Student: A tryptophan sits among the strands where this antibody Fv meets its target, a YopX protein domain-containing protein from Pseudobutyrivibrio.

The target is: MKELLSGRLTTYKGIEYYYWKDNDDNIDIYTWDKNKVDKTFTQISDEDETMYEKRVQLSEIGDIYEFNKLFTYKGSDININTTKQGQYFIFTYDSEIATKLGLKGEPIDRPGVMWYHAIIDKDDKDLEYVGEDRRKISL

The starting antibody is: VH: QVQLVQSGAEVKKPGASVKVSCKASGYTSDDDASHWVRQAPGQGLEWMGWINDELDLINFAQIFQGRVTLTRDTSISTAYMDLNRLKSDDTAVYYCARGDRTEDTFSFGAMHVWGAGTTVTVSS VL: DIQMTQSPSSLSASVGDRVTITCQASQDVKKFFNWYQQQPGKAPKLLIYDASTLQTGVPSRFSGSGSGTDFTFTISSLQPEDIGTYYCQQDMFSSTFGGGTKLEIK

Tutor: That is W115. All structures and binding outcomes here are computed predictions, not measurements. Antibody residues carry HC or LC for heavy or light chain, numbered sequentially along each; unprefixed residues are the target's. Each step modifies the template, the best design so far.

Student: Step one is HC L55R/I58V/T105S, whose original residues touch W115, K84 and the P107–I108 pair, respectively. What's the binding verdict?

Tutor: Indifferent: no real predicted change, so the template stays. HC R55 trades W115 packing for a salt bridge with E106, perhaps an even exchange.

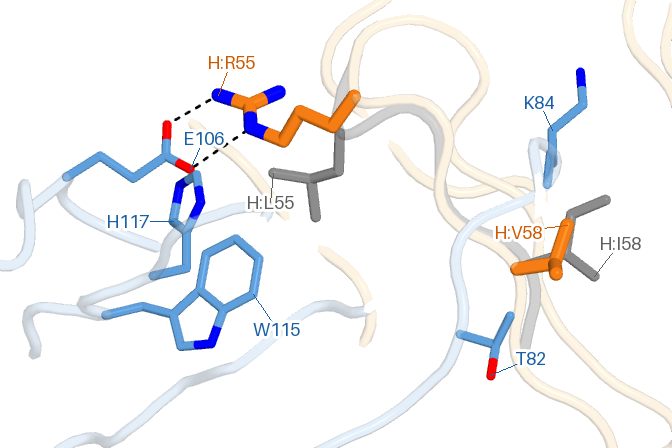
HC I58V/L55R, with old side chains gray, new ones orange, and target residues including K84, E106 and W115 blue. Throughout, dashed lines are the polar contacts of just the one model drawn; only those that persist from model to model count as bonds in the text.

Student: HC D56 hydrogen-bonds to K84 and Q85, HC I58 touches K84, and HC F106 meets E106 and D109. In what direction, if any, would HC D56R/I58L/F106Y move binding?

Tutor: Sharply downward, in the prediction. No reliable pose emerges; arginine beside K84 might be repelled.

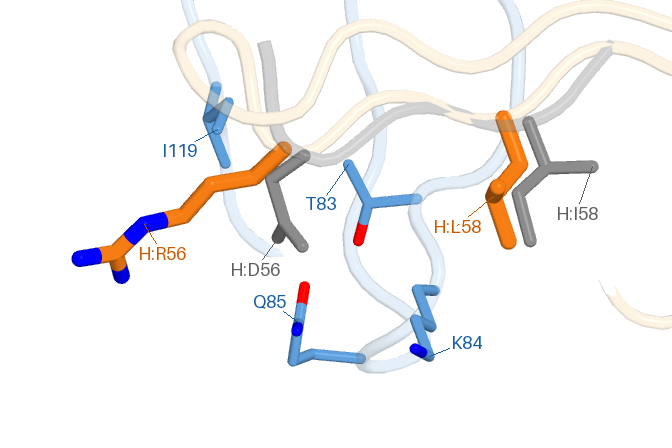
HC D56R/I58L near T83, K84 and Q85.

Student: HC L55 rests on W115, HC I58 on K84, and HC A110 grazes R110. What's the outcome of HC L55Y/I58T/A110I?

Tutor: A predicted improvement, making this the template. HC Y55 lies against F89, W115 and H117 and hydrogen-bonds to E106. HC T58's backbone bonds to N81, and HC I110 reaches D109 and R110. Fuller coverage of the aromatic patch plausibly helps, though no replacement is isolated.

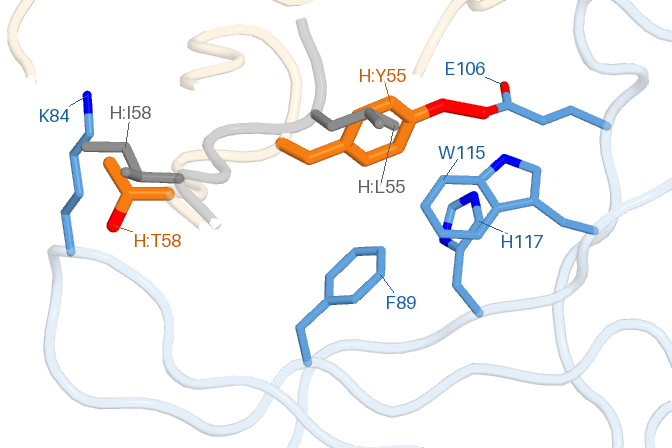
HC L55Y/I58T near F89, E106, W115 and H117.

Student: HC F108 touches W115; LC F32 meets Y93, I108 and R110; LC F93 meets N81 and F91. Does HC F108I with LC F32Y/F93I strengthen binding?

Tutor: No, predicted binding weakens greatly. Without a dependable pose, contacts cannot explain why.

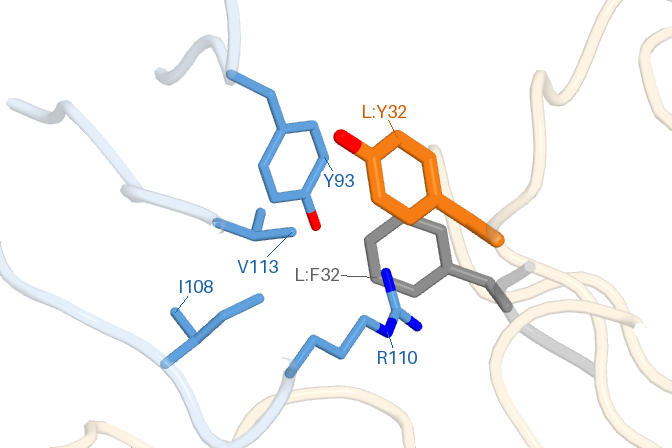
LC F32Y near Y93, I108 and R110.

Student: HC T105V/S107D/F108L replaces residues touching I108, D109 and W115, respectively. What's the verdict?

Tutor: Indifferent, as modelled. HC L108 keeps W115. HC D107 gains a salt bridge to R110 while LC D50 loses its own, so these may cancel.

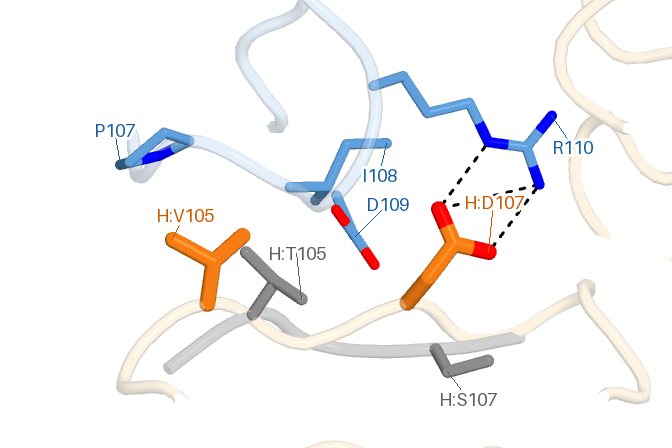
HC T105V/S107D near I108, D109 and R110.

Student: HC F106 and HC F108 both touch W115, the former also bonding to D109's backbone; LC K31 grazes R110. Where does HC F106I/F108L with LC K31T move binding?

Tutor: Upward in the prediction, and this becomes the template. Both new HC side chains contact I108 and W115, and HC I106 adds a backbone bond to P107. LC T31 stays peripheral. Branched aliphatic groups may fit this space better than rings.

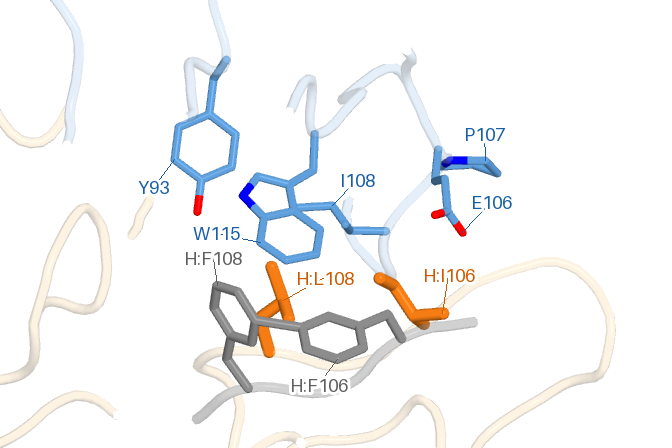
HC F106I/F108L near P107, I108 and W115.

Student: HC D31 has no steady partner, HC D104 brushes P107, and HC T105 contacts P107 and I108. What comes of HC D31R/D104G/T105V?

Tutor: No meaningful predicted shift. HC R31 pairs with E106, but HC I106 loses its P107 bond, possibly offsetting that.

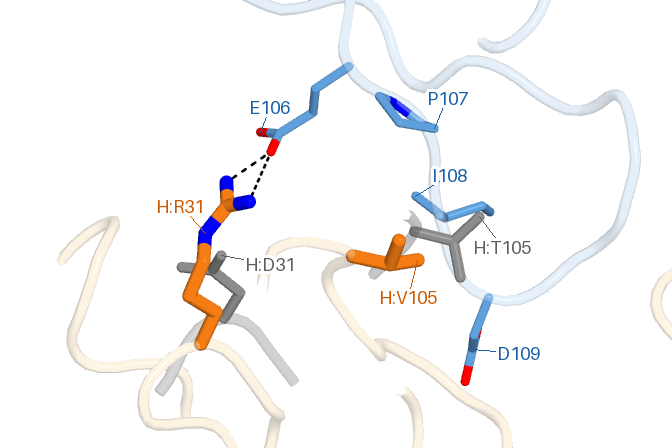
HC T105V/D31R near E106, I108 and D109.

Student: HC Y55 covers the aromatic patch, HC D56 holds T83 through Q85, and HC S107 bonds to D109. Does HC Y55L/D56Y/S107K beat the template?

Tutor: No, modelled binding is much weaker. HC L55 retains only W115, while HC Y56 and HC K107 lose hydrogen bonds to Q85 and D109, respectively. Any of these losses could contribute.

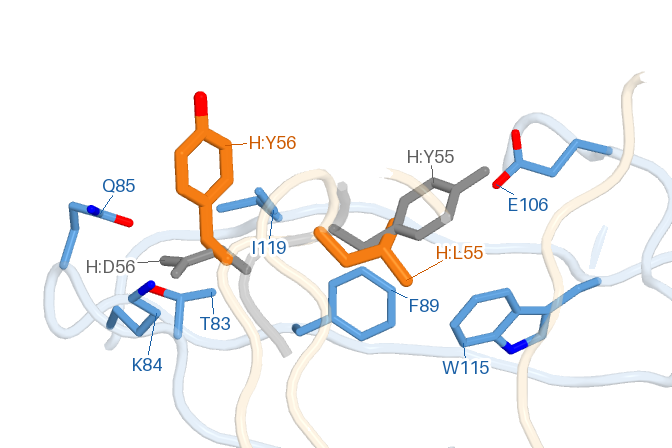
HC Y55L/D56Y near K84, Q85, F89 and W115.

Student: HC L57 touches N81, F89 and W115; HC L108 touches I108 and W115; LC D91 pairs with R110. What's the verdict on HC L57F/L108N with LC D91R?

Tutor: Strongly unfavorable in the prediction, with no credible pose. Turning a salt bridge into repulsion is one suspect; putting a polar amide against W115 is another.

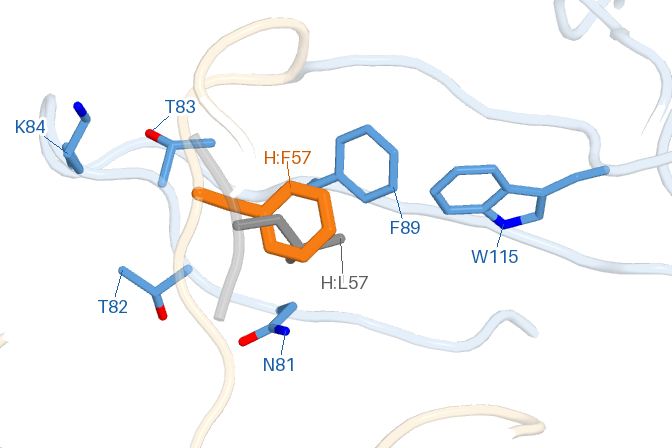
HC L57F near N81, F89 and W115.

Student: HC D104 skims P107, HC T105 meets P107 and I108, and LC V29 lacks steady contact. Which way does HC D104N/T105V with LC V29I move binding?

Tutor: Predicted binding stays put. HC V105 adds D109 contact, but valine is about threonine's size, so probably little changes.

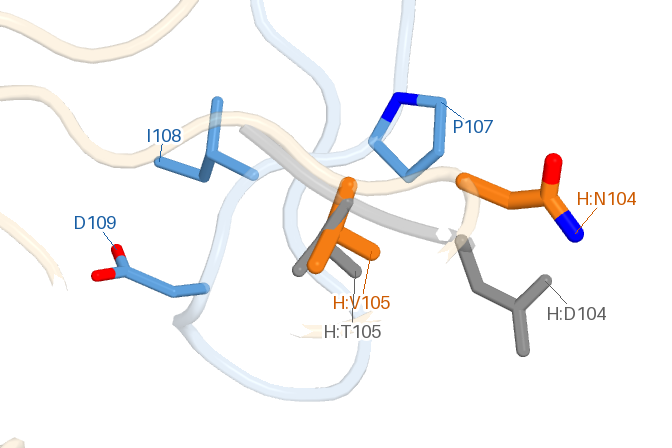
HC T105V/D104N near P107, I108 and D109.

Student: HC Y55 bonds to E106 from the aromatic patch. What's the outcome of HC Y55F/T105V with LC V29I, repeating those last two replacements?

Tutor: No meaningful computed shift. HC F55 keeps F89, W115 and H117 without the E106 bond, suggesting the ring matters more than the hydroxyl.

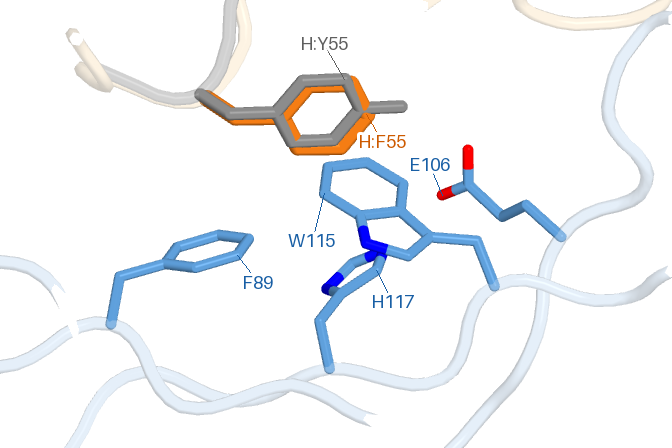
HC Y55F near F89, E106, W115 and H117.

Student: HC D53 grazes K84, HC D104 grazes P107, and LC F32 lies against Y93 and R110. Does HC D53E/D104P with LC F32A bring stronger binding?

Tutor: No, predicted binding weakens. HC P104 settles against P107, but LC A32 no longer reaches Y93, a plausible cost.

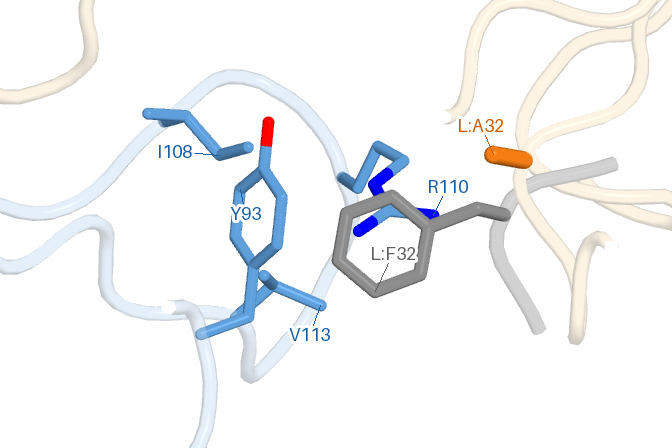
LC F32A near Y93 and R110.

Student: HC I51 brushes K84, HC I106 holds P107 through D109 and W115, and LC F32 meets Y93 and R110. What's the verdict on HC I51L/I106M with LC F32Y?

Tutor: Unfavorable: far weaker predicted binding. HC M106 and LC Y32 keep those partners. HC D56 loses some grip on T83 and K84, but the contacts hardly explain so large a drop.

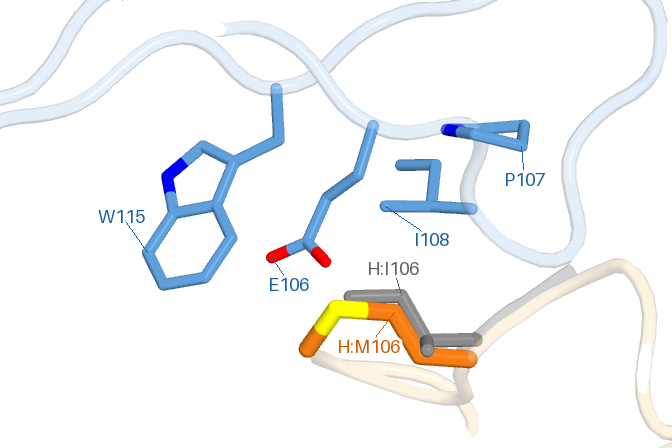
HC I106M near E106, I108 and W115.

Student: HC I51P/Y55S/L57F replaces that same neighbor of K84 and two residues covering F89 and W115. Which way does binding go?

Tutor: Downward, as modelled. HC S55 and HC F57 keep F89 but lose W115, which likely hurts; proline may also distort the backbone.

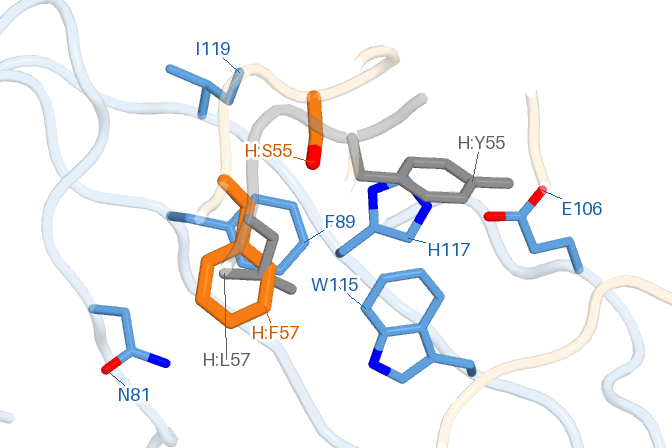
HC Y55S/L57F near F89, W115 and H117.

Student: HC D53 skims K84, LC F33 skims R110, and HC I106 sits against I108 and W115. What comes of HC D53Q/I106M with LC F33W?

Tutor: No meaningful predicted shift. HC M106 preserves the backbone bonds and W115 contact. Methionine thus seems tolerable, pointing toward HC I51L or LC F32Y in the earlier drop.

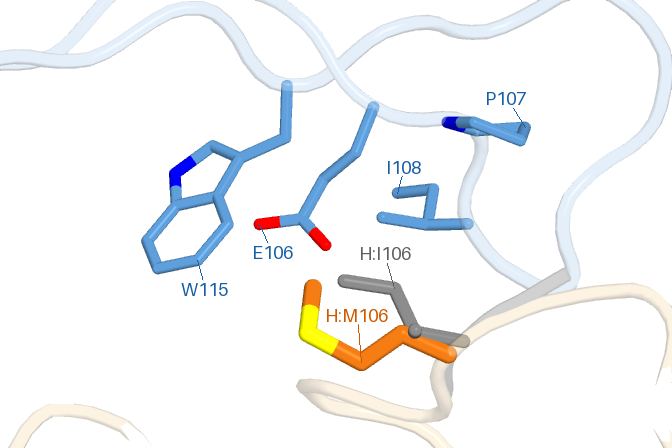
HC I106M near E106, P107 and W115.

Student: HC Y55 and HC I106 both contact W115, and HC H112 hydrogen-bonds to D109. Does HC Y55N/I106R/H112N bind more strongly than the template?

Tutor: No, expected binding falls steeply, and no trustworthy pose remains. Polar replacements around W115 may sacrifice hydrophobic packing.

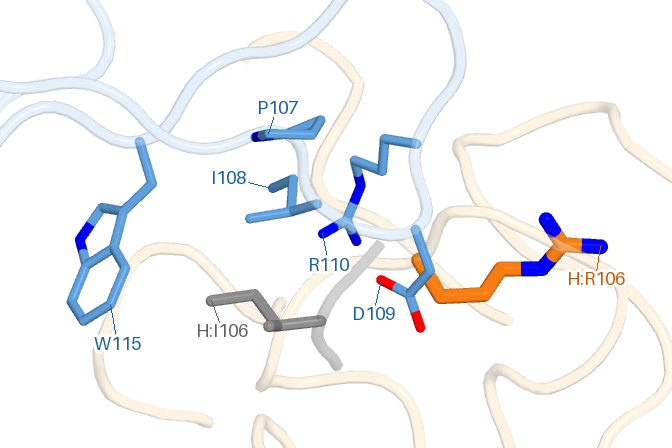
HC I106R, laid onto the template's pose, near I108, D109, R110 and W115.

Student: HC D53 and HC N59 lightly touch K84 and N81, respectively, while HC I106 contacts I108 and W115. What's the verdict on HC D53W/N59T/I106Y?

Tutor: Unfavorable: weaker predicted binding, despite hydrogen bonds from HC T59 to N81 and HC Y106 to E106. HC W53 finds no steady partner, and the added bulk may disturb neighbors.

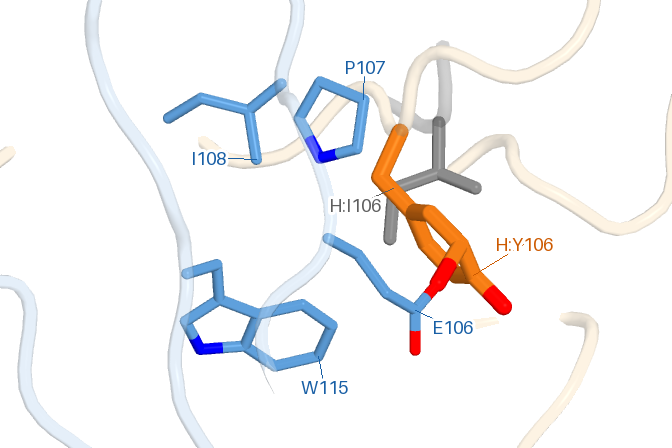
HC I106Y near E106, I108 and W115.

Student: Which design is best overall?

Tutor: The template from step six, carrying HC L55Y/I58T/F106I/F108L/A110I and LC K31T. Its predicted binding is far better than the starting antibody's, with moderate confidence in the interface.

Its sequence is: VH: QVQLVQSGAEVKKPGASVKVSCKASGYTSDDDASHWVRQAPGQGLEWMGWINDEYDLTNFAQIFQGRVTLTRDTSISTAYMDLNRLKSDDTAVYYCARGDRTEDTISLGIMHVWGAGTTVTVSS VL: DIQMTQSPSSLSASVGDRVTITCQASQDVKTFFNWYQQQPGKAPKLLIYDASTLQTGVPSRFSGSGSGTDFTFTISSLQPEDIGTYYCQQDMFSSTFGGGTKLEIK

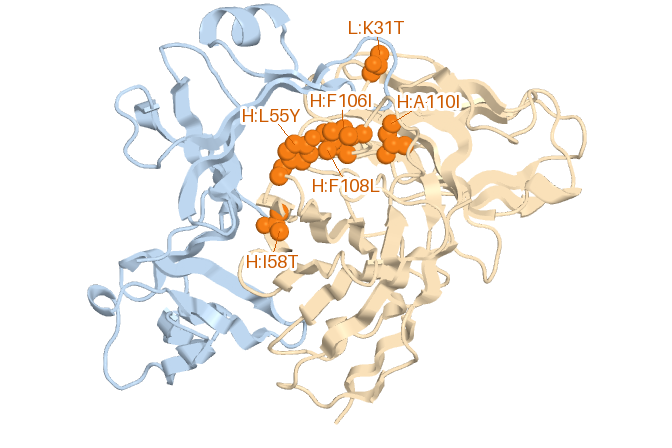
The final complex, with the target pale blue, the binder pale orange, and side chains differing from the start as orange spheres.

Student: What does this target want from a binder?

Tutor: The predictions favor hydrophobic cover around W115: an aromatic ring at HC 55, leucines at HC 57 and HC 108, and isoleucine or methionine at HC 106, whose backbone pairs with P107 and D109. They favor keeping HC D56 beside K84, HC I110 against D109 and R110, LC F32 against Y93, and the acids LC D50 and LC D91 around R110.

Because replacements come in groups, individual roles remain inferences. Still, extra salt bridges bring no evident gain, and the predictions discourage small polar residues around W115, positive charge facing K84 or R110, phenylalanine at HC 57, and either alanine or tyrosine at LC 32.